# Fitting a nanobody to an acidic helix and its neighboring strand

A helix rich in carboxylates is a demanding surface to bind, because any charged group that loses its water needs a new polar partner. This site, on a bacterial transposase, places such a helix beside a short strand, so a binder must accommodate both charged side chains and exposed backbone.

The target sequence is: MTDLGILQEIIEDEFLDIVKNILKPSEEKLRVVLNDKSFIDIRLSQKVKNRFDFHWERRHINGTIFRYDNFPDIRFKHLKSFPEHFHYQKDNKVIEAKFRKSPKQGFKDFMNFVRSYLKKEK

The starting nanobody is: QVQLQESGGGLVQPGGSLRLSCAASGLTFRFYSMGWFRQAPGKEREFVAMIGTSKRRTDYADSVKGRFTISRDNGKNTVYLQMDSLKPEDTAVYYCAATQIVTPSLREPEFYDSWGQGTQVTVSS

Co-folded model of the target and the binder:
Amino acid sequence: MTDLGILQEIIEDEFLDIVKNILKPSEEKLRVVLNDKSFIDIRLSQKVKNRFDFHWERRHINGTIFRYDNFPDIRFKHLKSFPEHFHYQKDNKVIEAKFRKSPKQGFKDFMNFVRSYLKKEK
Amino acid sequence: QVQLQESGGGLVQPGGSLRLSCAASGLTFRFYSMGWFRQAPGKEREFVAMIGTSKRRTDYADSVKGRFTISRDNGKNTVYLQMDSLKPEDTAVYYCAATQIVTPSLREPEFYDSWGQGTQVTVSS
């Protein structure tokens, strides 16, 4: 079963190039502070198997957010990826998620998206 | 309260080997990076090795690379330092340290907020 420890190991193994620090505010949450001073909040449910939320917070930098999560919100039932969905730049702009559905693989895909996005902005 | 207890120090001849252990309690061990530092008389505490929360993430001071191996056993809340091909210049008190900070480099003592009492390693003919 994927837990926050496994996701932190992935960050240490594959993504330290964009990471400034990792904080653990609670048993269900990691906060990954990135080099550009944005952060990613990672949540894994301890109650619902495979329930996750990966939120990239950039509002203090450029007014945007990105979030990959699988809360089964009926408003997004029309998306082919349901229950998985992707909030793109704004909380209310929800599109089909193109990331893998498992927490571990989906996390890697999301982190690769973040890295690529940061590179395009340079 | 985090507690760290080193063991395994002693007297050994040049070229010999020792294995240090550091048992940790009062923490969720798998979320801590662990380090070994050493201090010879009259000198500043210096970095020896570290291991991340990922056991694959290791770093070594140049002076010990190839001779020392750091490892961890999360089931036993223990970090180890295998020291091979020991030299007189390795003589020091060895300290185990722990941190929740995750940064690209953890070589500075200031990153570590928990420390053991130390164990003496003496390499002498």

Numbering runs sequentially along each chain rather than following an antibody scheme. All structures here are predicted, and every effect reflects a computed score for the interface, not a measurement.

At the start, the binder's CDR1 loop touches target Asp3, Leu4, Gly5 and Lys24. CDR2 faces the helix at Glu9, Glu12, Asp13 and Leu16, while CDR3 reaches the strand at Ile22. Each variant is compared with its parent, the best design so far. Mutations always refer to the binder.

## 1. Ser54 to Asp

Changing Ser54 to Asp in CDR2 has a strongly negative predicted effect. The serine packs against target Glu9 and hydrogen-bonds to Glu12 and Asp13. The variant yields no reliable model of the complex, but repulsion is a plausible cause, since aspartate adds a carboxylate among acidic neighbors.

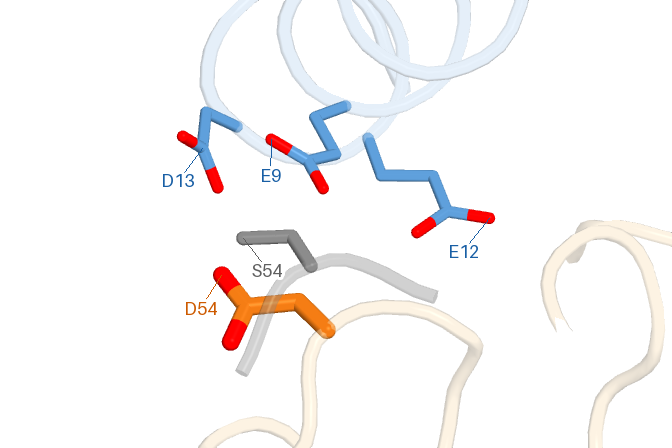
Ser54 to Asp near target Glu9, Glu12 and Asp13, with the old side chain gray, the new one orange and the target blue. The close-ups each come from a single predicted structure, whose polar contacts are dashed; some don't hold up in repeat predictions, and the text doesn't count them.

## 2. Thr53 to His, Ile101 to Glu, Val102 to Tyr

Together, Thr53 to His, Ile101 to Glu and Val102 to Tyr underperform badly in silico. In the parent, Thr53 hydrogen-bonds to target Glu12, Ile101 grazes Asn21, and Val102 rests on Glu12 and Ile22. The variant cannot be placed confidently. Two new rings may crowd the helix, though no single mutation can be blamed.

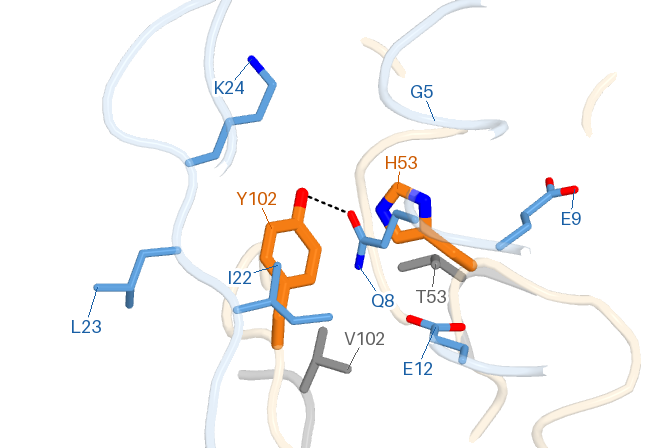
Val102 to Tyr and Thr53 to His, with target residues including Glu12 and Ile22.

## 3. Gly52 to Ser

Gly52 to Ser in CDR2 is computed to be highly unfavorable. The glycine only brushes target Glu12, and the serine variant has no dependable pose. The loop may need glycine's small size or backbone freedom.

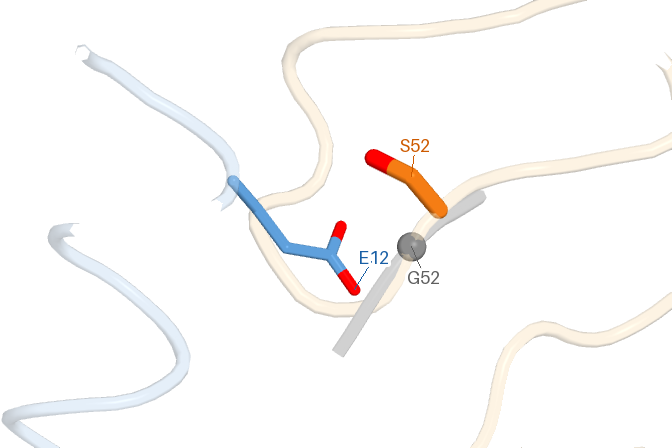
Gly52 to Ser beside target Glu12.

## 4. Arg30 to Leu, Ser33 to Arg, Thr53 to Ser

The variant with Arg30 to Leu, Ser33 to Arg and Thr53 to Ser is far inferior by the score. It removes the charge that pairs with target Asp3, puts a long side chain where Ser33 skims Glu12, and trims another Glu12 partner. With no trustworthy structure, these effects cannot be separated.

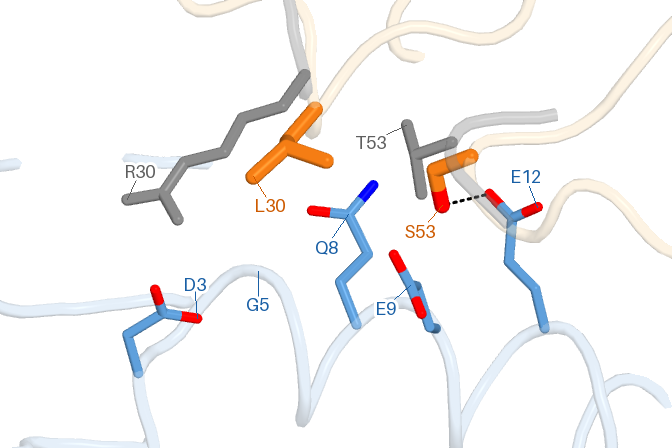
Thr53 to Ser and Arg30 to Leu, with target residues including Asp3 and Glu12.

## 5. Arg30 to Ser

On its own, Arg30 to Ser in CDR1 is expected to hurt severely. Serine cannot replace the arginine's salt bridge to target Asp3, and the binder's placement becomes uncertain. That charge pair probably anchors this end of the interface.

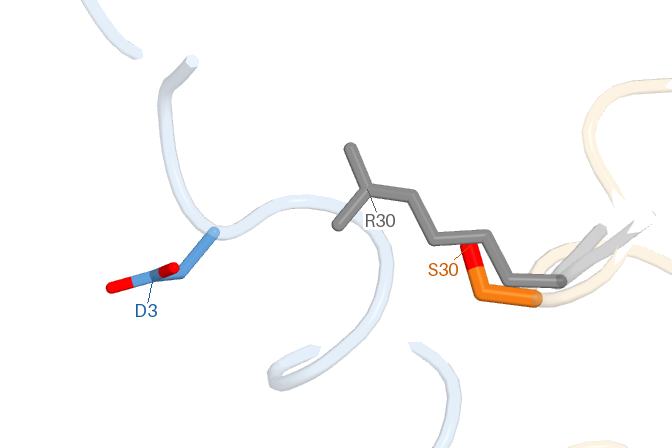
Arg30 to Ser near target Asp3.

## 6. Ser33 to Ala, Thr53 to Ser

Pairing Ser33 to Ala with Thr53 to Ser outperforms the parent in silico. Ala33 makes no lasting target contact. Ser53 gives up threonine's packing on target Glu12 but keeps the hydrogen bonds and adds one to Gln8, which the backbone of binder Phe31 now also engages. Losing a methyl group may let the loops settle against the helix, although either mutation could be responsible. Both carry forward.

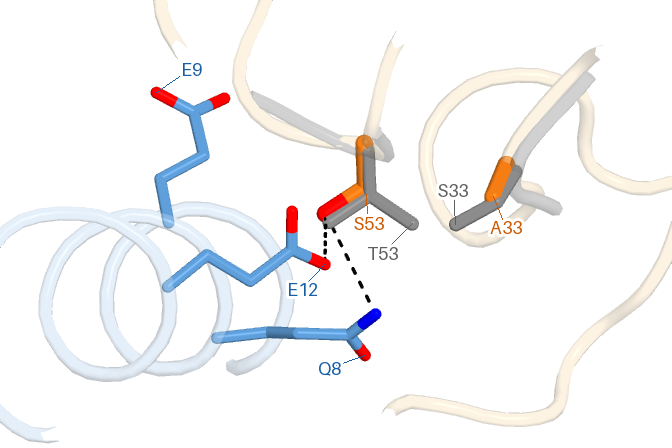
Thr53 to Ser and Ser33 to Ala, with target Gln8, Glu9 and Glu12.

## 7. Arg57 to Asn

For Arg57 to Asn in CDR2, the predicted effect is large and positive. Arginine packs on target Glu12 and Leu16 and forms a salt bridge with Glu12; asparagine packs on and hydrogen-bonds to Glu12. Binder Ser53 and Ser54 gain packing on the helix, and Gln100 bonds to the backbone of target Lys24. A compact amide seems to allow a closer fit, worth more here than a charge pair. This becomes the parent.

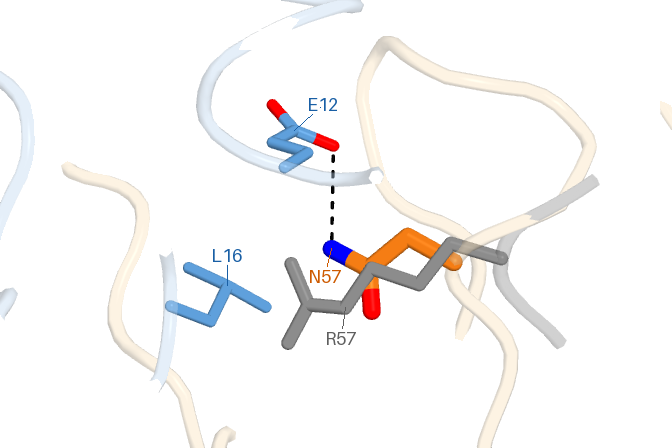
Arg57 to Asn, with target Glu12 and Leu16.

## 8. Val102 to Gly

Val102 to Gly in CDR3 leaves the design far inferior by the score. The backbone hydrogen bond with target Ile22 survives, but packing on Ile22 and Glu12 disappears, as does the bond from binder Gln100 to Lys24. Valine's branched, nonpolar side chain apparently fills space between helix and strand.

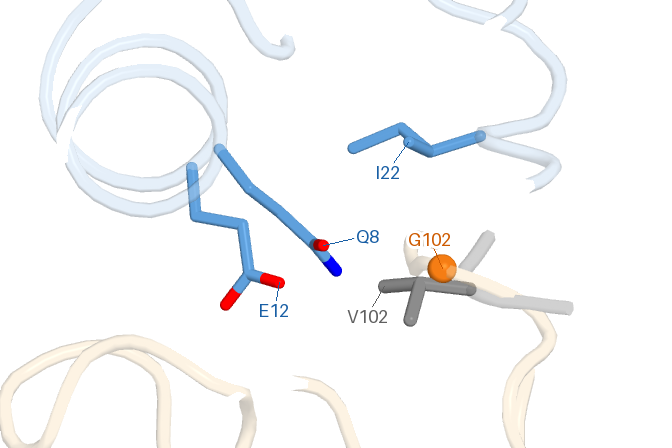
Val102 to Gly, with target Gln8, Glu12 and Ile22.

## 9. Thr103 to Leu

Thr103 to Leu in CDR3 is expected to hurt greatly. Threonine lies against target Asn21, whereas leucine gives no credible pose. A wholly nonpolar side chain may suit this polar neighbor poorly.

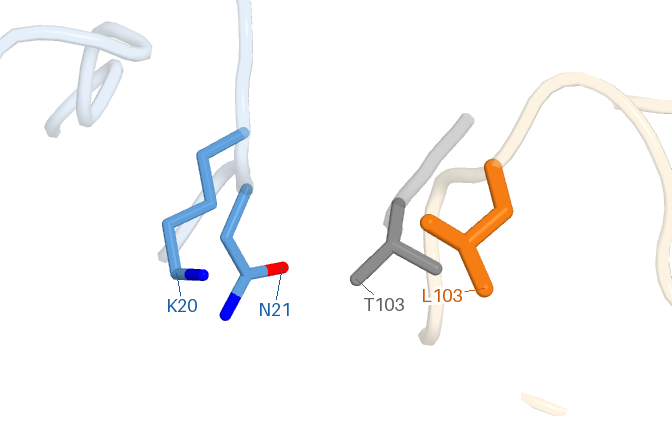
Thr103 to Leu beside target Lys20 and Asn21.

## 10. Leu106 to Met

Leu106 to Met in CDR3 is computed to be favorable. Neither residue touches the target consistently, so contacts do not explain the gain. The methionine is kept.

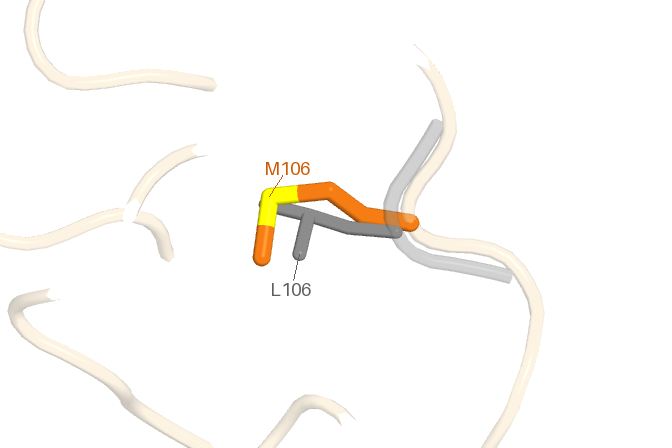
Leu106 to Met, with no target residue close enough to draw.

## 11. Ser105 to Thr

With Ser105 to Thr, the predicted effect is neutral. Both small hydroxyl side chains lack steady contact with the target, and the parent keeps serine.

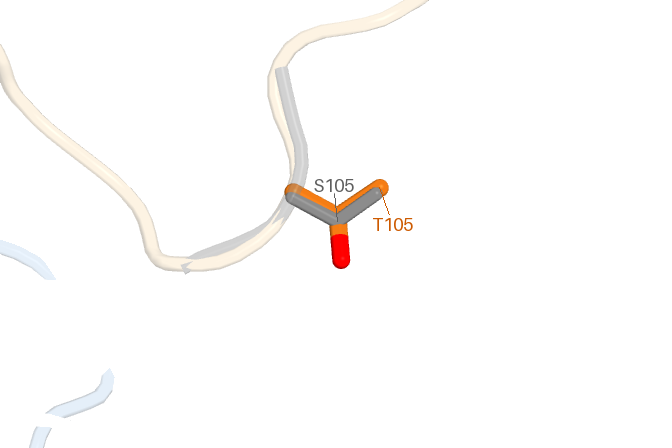
Ser105 to Thr, with no target residue within drawing range.

## 12. Thr99 to Ala, Thr103 to His, Phe111 to Leu

Three CDR3 mutations, Thr99 to Ala, Thr103 to His and Phe111 to Leu, are jointly superior by the score. His103 packs on target Asn21 as threonine did, so a larger polar residue can fit. Positions 99 and 111 make no steady target contact before or after. Binder Gln100 loses packing on Lys24, and Val102 on Glu12. The contacts leave the gain unexplained, and all three mutations pass into the new parent.

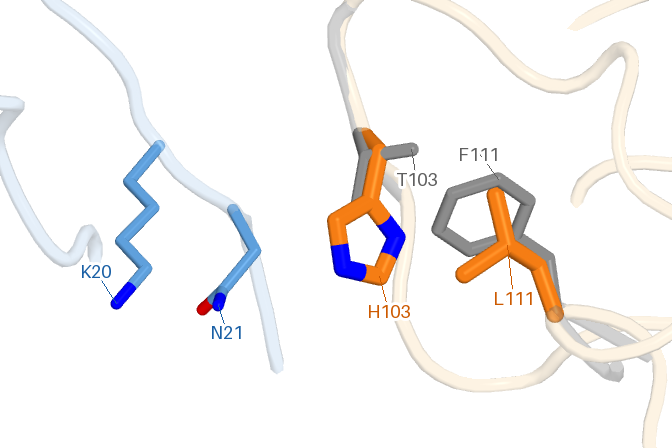
Thr103 to His and Phe111 to Leu, with target Lys20 and Asn21.

## 13. Pro104 to Asn

Pro104 to Asn in CDR3 performs on a par with the parent in silico. Proline lightly touches target Leu16, Val19 and Lys20. Asparagine hydrogen-bonds to the backbone of Val19 and Lys20 and packs on Lys20. The new bonds may merely offset the loss of proline's rigidity. Proline stays.

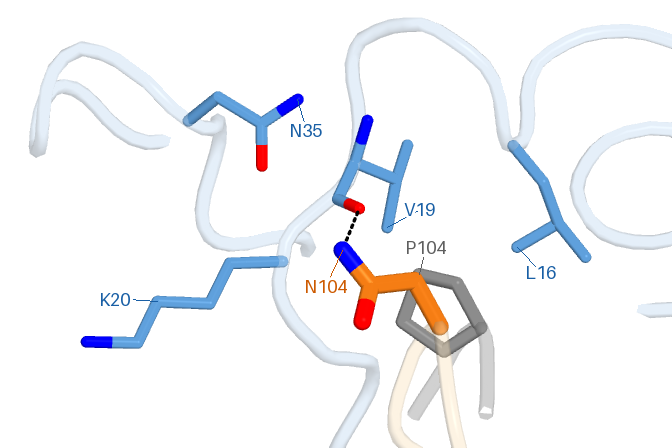
Pro104 to Asn, with target Leu16, Val19, Lys20 and Asn35.

## 14. Gly52 to Ser, Ser54 to Thr, Val102 to Gln

Combining Gly52 to Ser, Ser54 to Thr and Val102 to Gln has a strongly negative predicted effect. Ser52 and Thr54 hydrogen-bond to target Glu12, but position 54 loses its bond to Asp13. Gln102 retains the backbone bond to Ile22 without valine's packing. Binder Arg30 leaves Asp3, Gly5 and Glu9 for target Glu27, suggesting that the whole nanobody shifts. The mutations' individual roles remain unresolved.

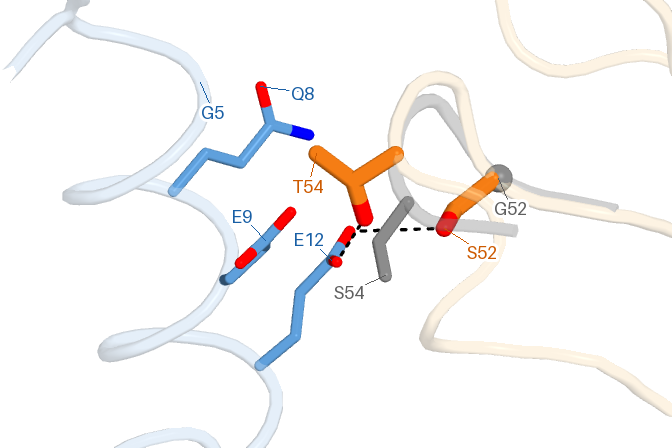
Ser54 to Thr and Gly52 to Ser near target Gln8, Glu9 and Glu12, with the old binder laid onto the new pose.

## 15. Phe31 to Thr, Gly52 to Leu

The variant carrying Phe31 to Thr and Gly52 to Leu underperforms in silico. Thr31 keeps the backbone bond to target Gln8 but loses the ring's packing on Leu4, Gly5 and Lys24. Leu52 presses on Glu12, while binder Asn57 switches to that residue's backbone and Ser53 and Ser54 lose some packing. Either change could account for the decline.

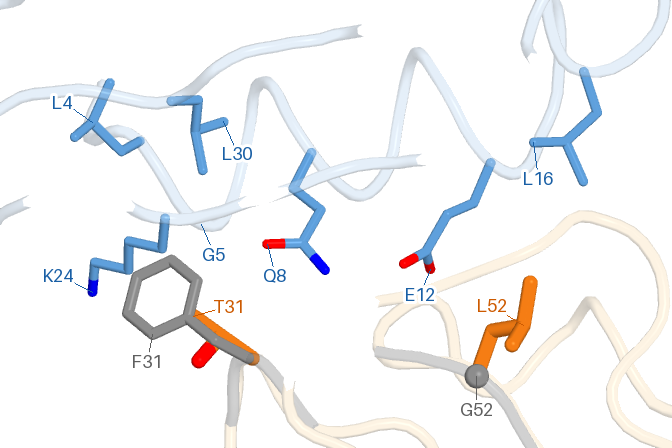
Phe31 to Thr and Gly52 to Leu, with target residues including Leu4, Gly5, Glu12 and Lys24.

## 16. Phe31 to Gln

Phe31 to Gln in CDR1 is computed to be very unfavorable. Glutamine preserves the backbone bond to target Gln8 and the packing on Lys24, and adds a hydrogen bond to Lys24, but no longer covers Leu4 and Gly5. A flexible amide seems a poor substitute for a flat ring on this nonpolar patch.

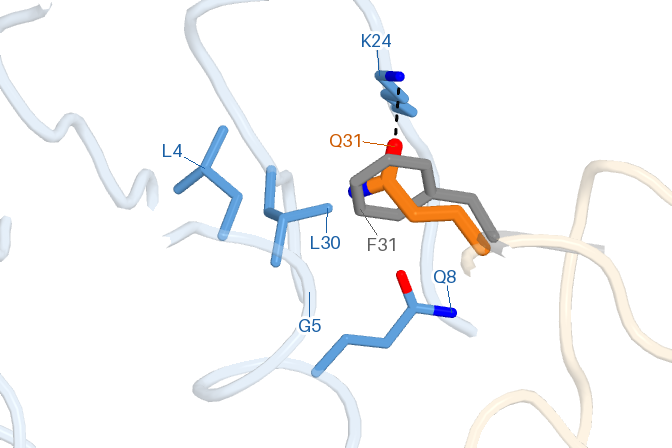
Phe31 to Gln, with target residues including Leu4, Gly5 and Lys24.

## The resulting design

The best design is variant 12, far superior to the start by the score and with a confidently predicted interface. It carries Ser33 to Ala, Thr53 to Ser, Arg57 to Asn, Thr99 to Ala, Thr103 to His, Leu106 to Met and Phe111 to Leu.

Its sequence is: QVQLQESGGGLVQPGGSLRLSCAASGLTFRFYAMGWFRQAPGKEREFVAMIGSSKRNTDYADSVKGRFTISRDNGKNTVYLQMDSLKPEDTAVYYCAAAQIVHPSMREPELYDSWGQGTQVTVSS

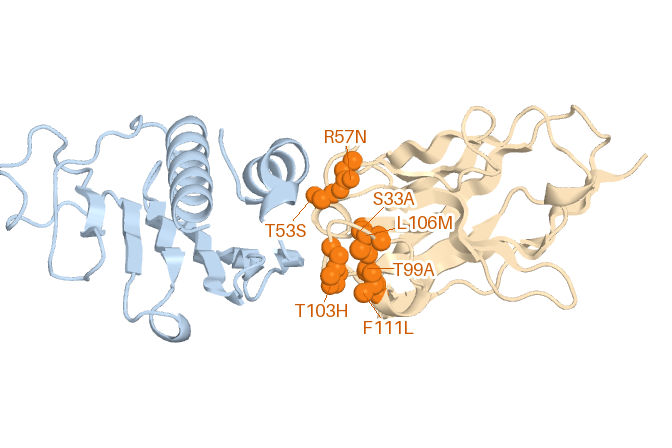
The final complex, with the target pale blue, the binder pale orange and side chains that differ from the start as orange spheres.

## What this target wants from a binder

Along the helix, the predictions favor compact, neutral hydrogen-bonding residues close in: binder Ser53, Ser54 and Asn57 around target Glu12, with glycine at 52. Longer arginines flank them, Arg30 pairing with target Asp3 and Glu9, and the untested Arg56 with Glu9 and Asp13.

The models also favor nonpolar packing, with binder Phe31 over target Leu4 and Gly5, and Val102 against Ile22, where the two backbones bond. Beside target Asn21, position 103 accepts polar threonine or histidine.

The predictions argue against an acid at 54, a side chain at 52, leucine at 103, removal of the arginine at 30, and giving up the packing at 31 or 102, even in exchange for a hydrogen bond.